Substitutions in a helical minibinder against a Chitinophagaceae helix-turn-helix protein

The target was a helix-turn-helix domain-containing protein from Chitinophagaceae, possibly a single domain of it. The site comprised strand residues and neighbouring loops, and the binder, an 81-residue miniprotein, faced it with two helices. All structures and outcomes here were computed, and none rests on a binding measurement.

Target sequence: MVAADNIVVDFKEAFYGFMHAAVDDARLGPLHISLYAAILHFYSAQEEQGPLSVFGKHLMQYAKISSNNTYHRVIQELHRYGYIHYLPSYNPVLGSLVYLLKIQHT

Starting binder sequence: NNGGGDREEDLRELELLLDALEQAEREIAELEEEARRLFREGSPAAVRVGRLYREAAEYRKKAHRRTRRRAREVRRRLRRQ

Predicted complex (target, then binder):
């Protein structure tokens, strides 16, 4: 089950784990850091337990990413590199779903 | 804006909500189907991702219920006129 082993429920753990991993991951740049911070912002503000439900435009606004193409690349890279699990949605009322993954000690 | 404008806005909102509900139903079905596929694949990694898809489907069902209630509220407001 990804929920118990790979899904983070502690924001402090997620933040520290991400920052420690980011310093050693040459694939990550400033936009990945800003997008991850935006994800954490919305996750901390969400009252419901479970994955983050969020619209891409709100993530872009907080991450200071103005290009849709850049946003889609960066969020997909966070997903591919194992920092989040991203379930996109184009539903106009419901947002995309984002899980924060527990970062492995590697 | 007021009176007629509020009704026009409510009609637009209702149409949006109904479309969103239909899309959510498809998304839920797709999430559940993907979970089943991953469970049939059976590797530890696949099962972990499959549980994530199943949980996402349940979360989306909760949001679908909230959206349905909102649509019902808007529909009732329109019918009272």
């Amino acid at each position: 089950m990804v929920a118990a082993d790979n899904i983070v429920v502690d924001f402090k753990e997620a933040f520290y784990g991400f920052m420690h991993a980011a310093v050693d991951d040459a694939r990550l740049g400033p936009l990945h850091i800003s997008l991850y911070a935006a994800i954490l912002h919305f996750y901390s503000a969400q009252e419901e337990q479970g994955p983050l439900s969020v619209f891409g435009k709100h993530l872009m606004q907080y991450a200071k990413i103005s290009s849709n193409n850049t946003y889609h690349r960066v969020i997909q890279e966070l997903h591919r590199y194992g920092y989040i699990h991203y379930l996109p949605s184009y539903n106009p009322v419901l947002g995309s779903l984002v899980y924060l993954l527990k970062i492995q000690h590697t | 804006n007021n009176g007629g404008g509020d009704r026009e806005e409510d009609l637009r909102e209702l149409e949006l909500l109904l479309d969103a509900l239909e899309q959510a139903e498809r998304e839920i079905a797709e999430l559940e189907e993907e979970a089943r596929r991953l469970f049939r694949e059976g590797s530890p990694a696949a099962v972990r991702v499959g549980r994530l898809y199943r949980e996402a489907a349940e979360y989306r069902k909760k949001a679908h219920r909230r959206t349905r209630r909102r649509a019902r509220e808007v529909r009732r407001r329109l019918r009272r006129q």

In the starting model, binder helix 1 lay along the target loop around S89 to V93. Helix 2 crossed the target's strand residues H85, L87, L97 and Y99 and reached its loops at E48 and L94. Each variant was made from, and compared with, the best design so far, called the incumbent. All substitutions were in the binder.

Q23→E changed a helix 1 glutamine that only grazed target Y90, N91 and P92. Predicted binding was about the same, and the starting design remained the incumbent. The glutamate rested against target N91, where a polar side chain of similar size apparently served as well, despite its charge.

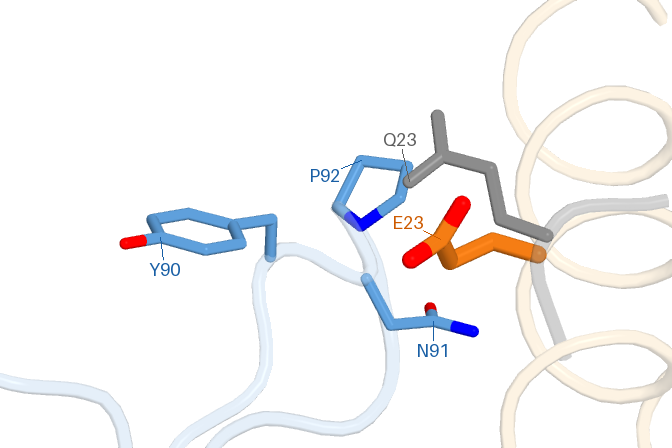
Q23→E beside target Y90, N91 and P92, with the old side chain in gray, the new one in orange and target residues in blue. The close-ups each come from a single predicted structure, whose polar contacts are dashed; a bond that most other predictions lack is treated as absent in the text.

L16→Q and A63→L were made together. L16 in helix 1 had packed against target P92 and V93, and A63 in helix 2 against target L94. The variant was predicted to bind far worse and could not be placed reliably on the target. Loss of a hydrophobic contact at 16 or crowding at 63 could each have been responsible.

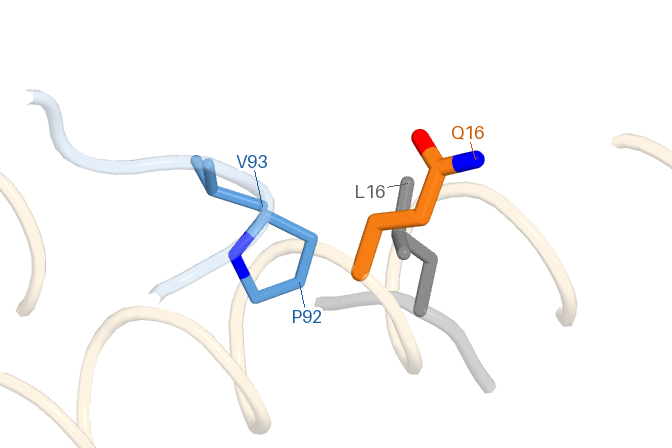
L16→Q near target P92 and V93, with the variant overlaid on the earlier design's pose.

E27→Q altered the helix 1 glutamate that hydrogen-bonded to target S89. This was predicted to diminish binding greatly, and the binding mode became uncertain. Glutamine keeps nearly the same shape, so the charge probably mattered: a carboxylate is a stronger hydrogen-bond acceptor than an amide.

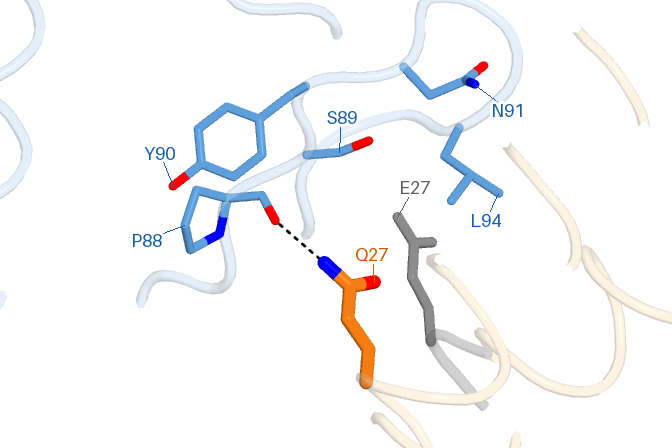
E27→Q with target P88, S89, Y90, N91 and L94.

Q23→H was paired with R60→Q. Q23 lay at the fringe of the site, whereas R60 in helix 2 packed against target L94 and L97 and hydrogen-bonded to the backbone of target G95. The pair came out behind in the prediction, with no dependable pose. Glutamine may have been too short to replace the arginine, although the histidine could also have contributed.

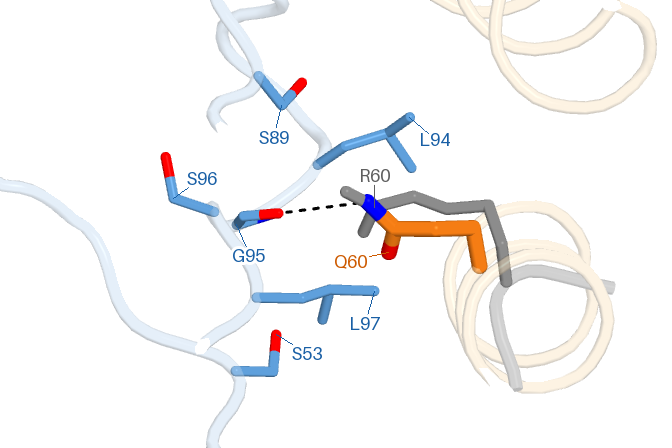
R60→Q with target S89, L94, G95 and L97.

A63→F enlarged the alanine that sat against target L94. By the model, this variant was less likely to bind, and its position on the target was unresolved. A phenyl ring probably did not fit where the helix approached the loop so closely.

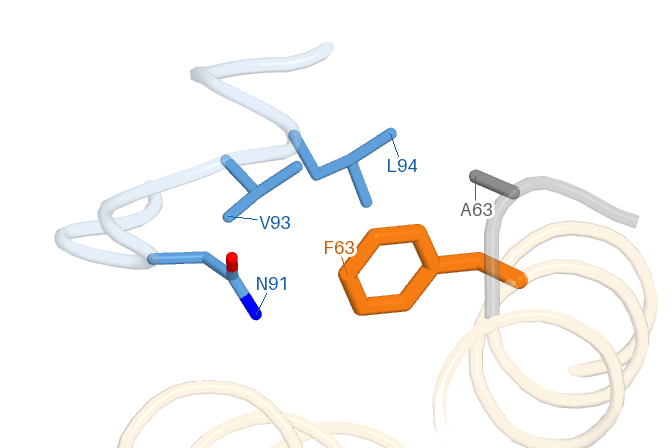
A63→F beside target N91, V93 and L94.

A56→I and A63→G replaced two helix 2 alanines, the first sharing a backbone hydrogen bond with target Y99 and the second touching target L94. Together they were predicted to destabilize the complex, and no trustworthy pose emerged. Isoleucine may have crowded the strand, while glycine removes a methyl contact and tends to weaken a helix.

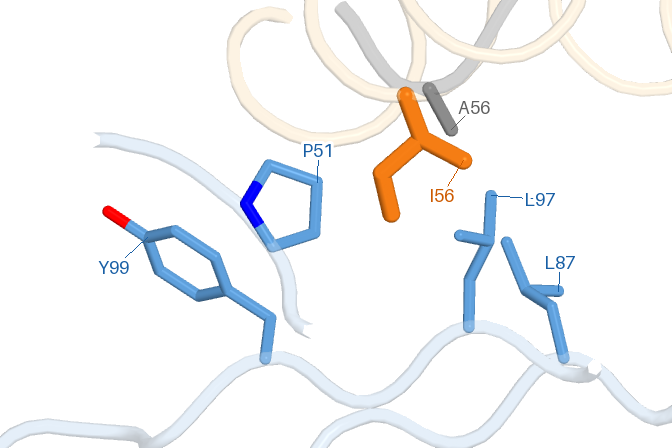
A56→I with target P51, L87, L97 and Y99.

A20→M was combined with L52→F. A20 had a backbone hydrogen bond to target N91 and packed against target P92 and V93, while L52 lay on target H85 and Y99. The variant was predicted to bind worse and lacked a well-defined pose. Both substitutions added bulk at existing contacts, but their effects could not be separated.

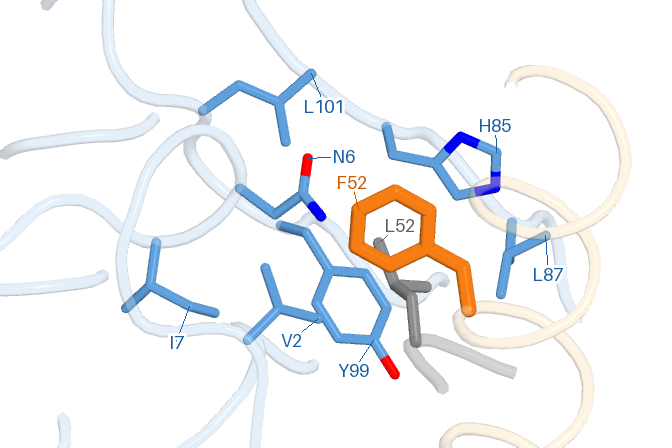
L52→F with target I7, H85, L87, Y99 and L101.

L52→I exchanged that same leucine, on target H85 and Y99, for its isomer. It came out ahead in the prediction and became the incumbent. The isoleucine kept both contacts and added target I7, while binder E55 came to touch target M1. Branching nearer the backbone may have fitted this surface better at the same volume.

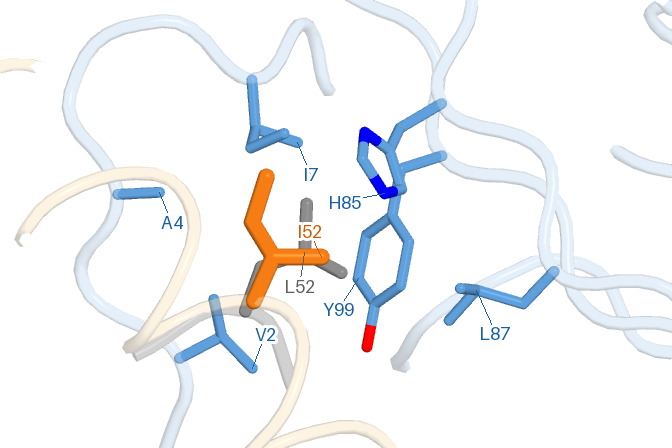
L52→I with target V2, I7, H85, L87 and Y99.

Y59→Q and R60→Y changed adjacent helix 2 residues. Y59 had hydrogen-bonded to target E48 and packed against target E48, P51 and L97. R60 had packed against target L94 and L97, with hydrogen bonds to target S89 and the G95 backbone. The model made this variant far less likely to bind and gave it no credible placement. Removing the ring at 59 and the guanidinium at 60 probably disrupted much of this patch, in unknown shares.

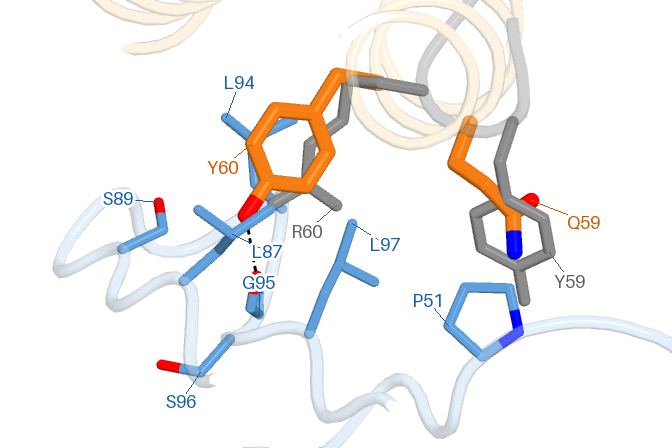
Y59→Q and R60→Y with target P51, S89, L94, G95 and L97.

R72→E reversed the charge of a helix 2 residue with no persistent target contact. The prediction was essentially unchanged, and the incumbent stood. The glutamate also stayed clear of the target, which presumably explained the indifference.

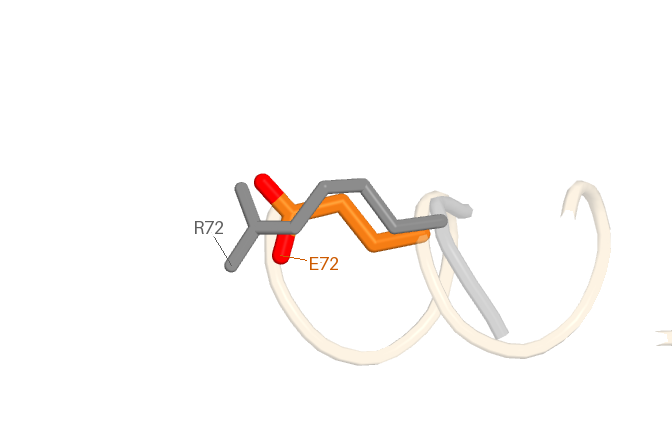
R72→E, with no target residue near enough to be drawn.

A20→R accompanied Y53→L. A20 contacted target N91, P92 and V93, and Y53 in helix 2 packed against target H85 and L87. The variant came out level in the prediction and was not kept. R20 preserved the alanine's contacts, so position 20 could evidently hold a long side chain, while L53 retained only target L87. Binder A24 and E27 gained target L94 as binder L16 lost target P92 and V93, changes that may have offset each other.

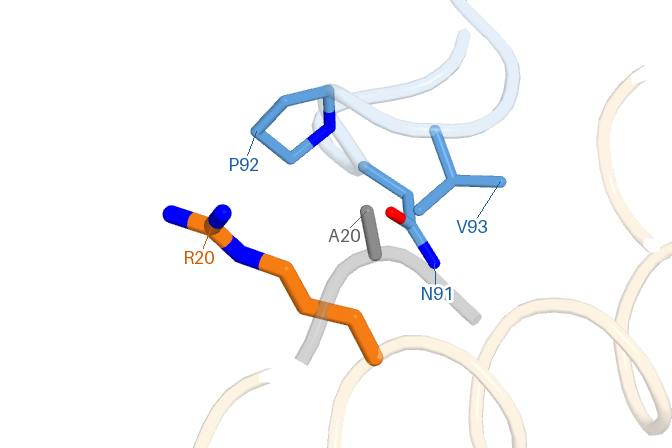
A20→R beside target N91, P92 and V93.

Y53→E placed an acid where the tyrosine had lain on target H85 and L87. It was predicted to boost binding and was carried forward. The glutamate packed against both residues and added a hydrogen bond to target H85. That bond plausibly outweighed losses elsewhere, including the contacts of binder L16 with target V93 and binder A63 with target L94.

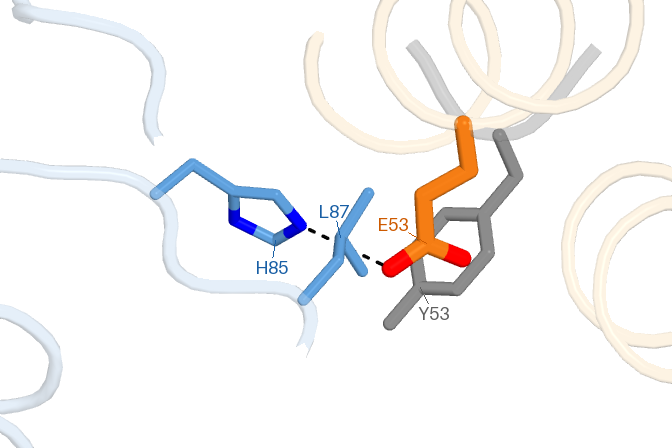
Y53→E with target H85 and L87.

Y59→F and T67→L were introduced together in helix 2. Y59 had hydrogen-bonded to target E48 and packed against target E48, P51, S53 and L97, while T67 touched target V93. The pair was predicted to stabilize the complex, and both entered the incumbent. F59 gave up the hydrogen bond and target S53 but kept the other packing, and L67 reached both target V93 and L94. The tyrosine hydroxyl thus seemed dispensable, and leucine may have covered the hydrophobic loop better, though neither substitution was tested alone.

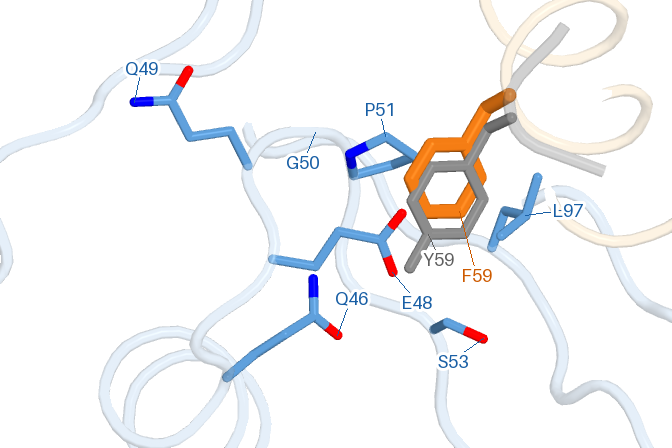
Y59→F with target E48, G50, P51, S53 and L97.

Q23→L put a hydrophobic residue in place of the glutamine, which now packed against target N91. The variant fell far behind in the prediction. The leucine still touched target N91, but binder L16 lost target P92 and V93, and binder A20 lost target P92. Given that glutamate had been tolerated here, a nonpolar group beside the asparagine may have unseated helix 1 from the loop.

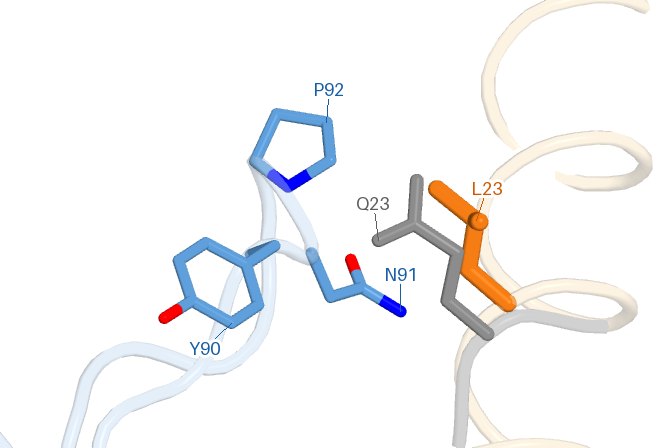
Q23→L beside target Y90, N91 and P92.

L31→W was made with V49→K. L31 in helix 1 had packed against target L87, and V49 in helix 2 had scarcely reached target H85. This variant was predicted to bind better and became the incumbent. W31 spanned target L87 and L97, K49 lay against target H85, and binder A56 gained target L87, although binder R60 lost target S89 and L97. The larger side chains probably covered the strands more fully, but the gain could not be assigned to either one.

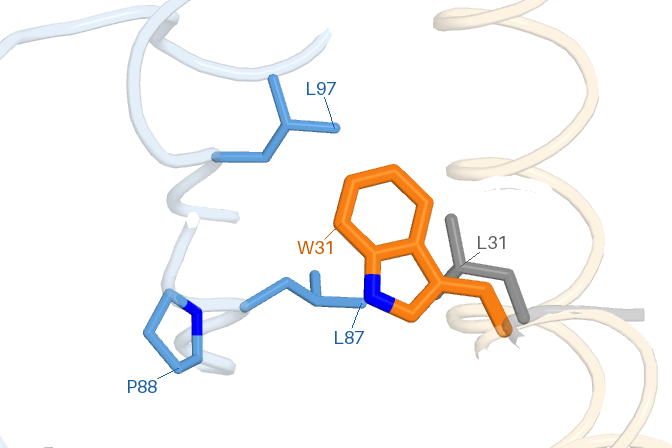
L31→W with target L87, P88 and L97.

R60→K kept the charge of the arginine that packed against target L94 and hydrogen-bonded to the backbone of target G95. It was predicted to diminish binding and was dropped. The lysine retained the packing but lost the hydrogen bond. Arginine's reach and hydrogen-bonding geometry therefore seemed to matter beyond its charge, consistent with the earlier variants carrying glutamine or tyrosine here.

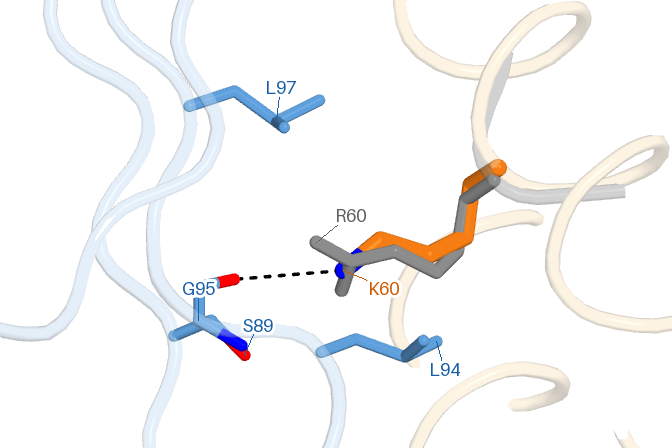
R60→K with target S89, L94, G95 and L97.

D19→Y and I52→H replaced a helix 1 aspartate that brushed target P92 and the isoleucine on target H85 and Y99. By the model, the variant was less likely to bind, so the incumbent stood. Y19 packed against target P92, and H52 kept both neighbours and added a backbone hydrogen bond to target Y99. However, binder A20 lost its packing on target P92, and binder A56 its packing on target Y99. Either new ring may have displaced a nearby alanine.

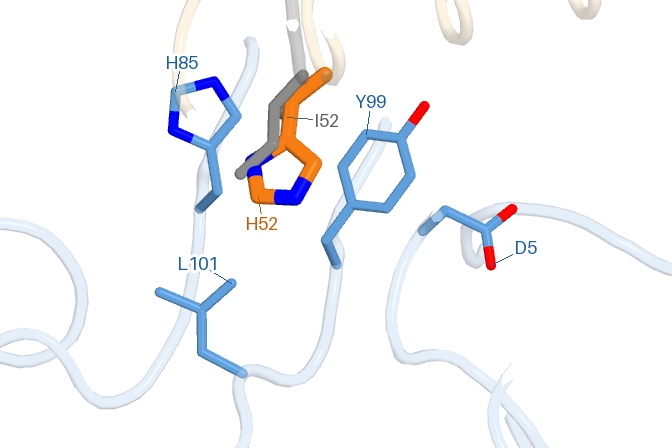
I52→H with target D5, H85, Y99 and L101.

E53→L removed the carboxylate that hydrogen-bonded to target H85. Predicted binding barely differed, and E53 was retained. The leucine packed against target L87 instead, binder Q23 and A24 gained target L94, and binder L16 and A20 lost loop contacts, much as in the earlier L53 variant. Hydrophobic packing may have compensated for the bond, though the contacts did not explain why leucine had matched both tyrosine and glutamate in their respective backgrounds.

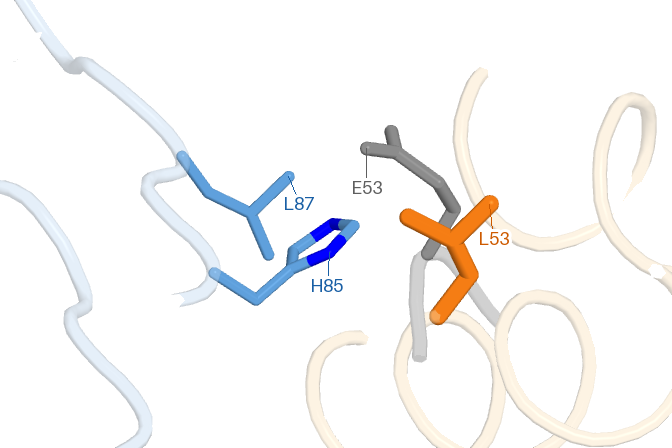
E53→L with target H85 and L87.

The best design overall carried L31→W, V49→K, L52→I, Y53→E, Y59→F and T67→L. It was predicted to bind far better than the starting design, with a confidently modelled interface.

Final binder sequence: NNGGGDREEDLRELELLLDALEQAEREIAEWEEEARRLFREGSPAAVRKGRIEREAAEFRKKAHRRLRRRAREVRRRLRRQ

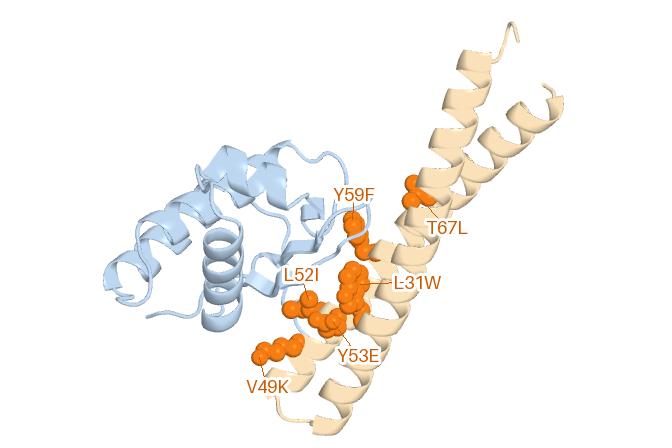
The final complex, with the target in pale blue, the binder in pale orange and side chains that differ from the start as orange spheres.

For this target, the predictions favored hydrophobic cover of the strands and loops, held by a few specific polar contacts. The clearest polar preferences were binder E27 for target S89, binder R60 for the target G95 backbone, and glutamine or glutamate at binder position 23 beside target N91. Binder R66 kept a salt bridge to target E48, but was never varied. Over the strands, the predictions favored isoleucine at 52 on target H85 and Y99, and glutamate at 53 for target H85, with leucine a comparable alternative. Binder W31 on target L87 and L97, K49 on target H85, F59 on target P51 and L97, and L67 on target V93 and L94 were supported only as members of pairs.

The predictions also favored keeping binder A63 against target L94 and, less certainly, binder L16 on target P92 and V93 and binder A56 against target Y99. The substitutions to avoid on single-change evidence were leucine at 23, glutamine at 27, lysine at 60 and phenylalanine at 63. Aromatic rings at 52 and loss of the ring at 59 were also disfavored, but only in combination with other changes.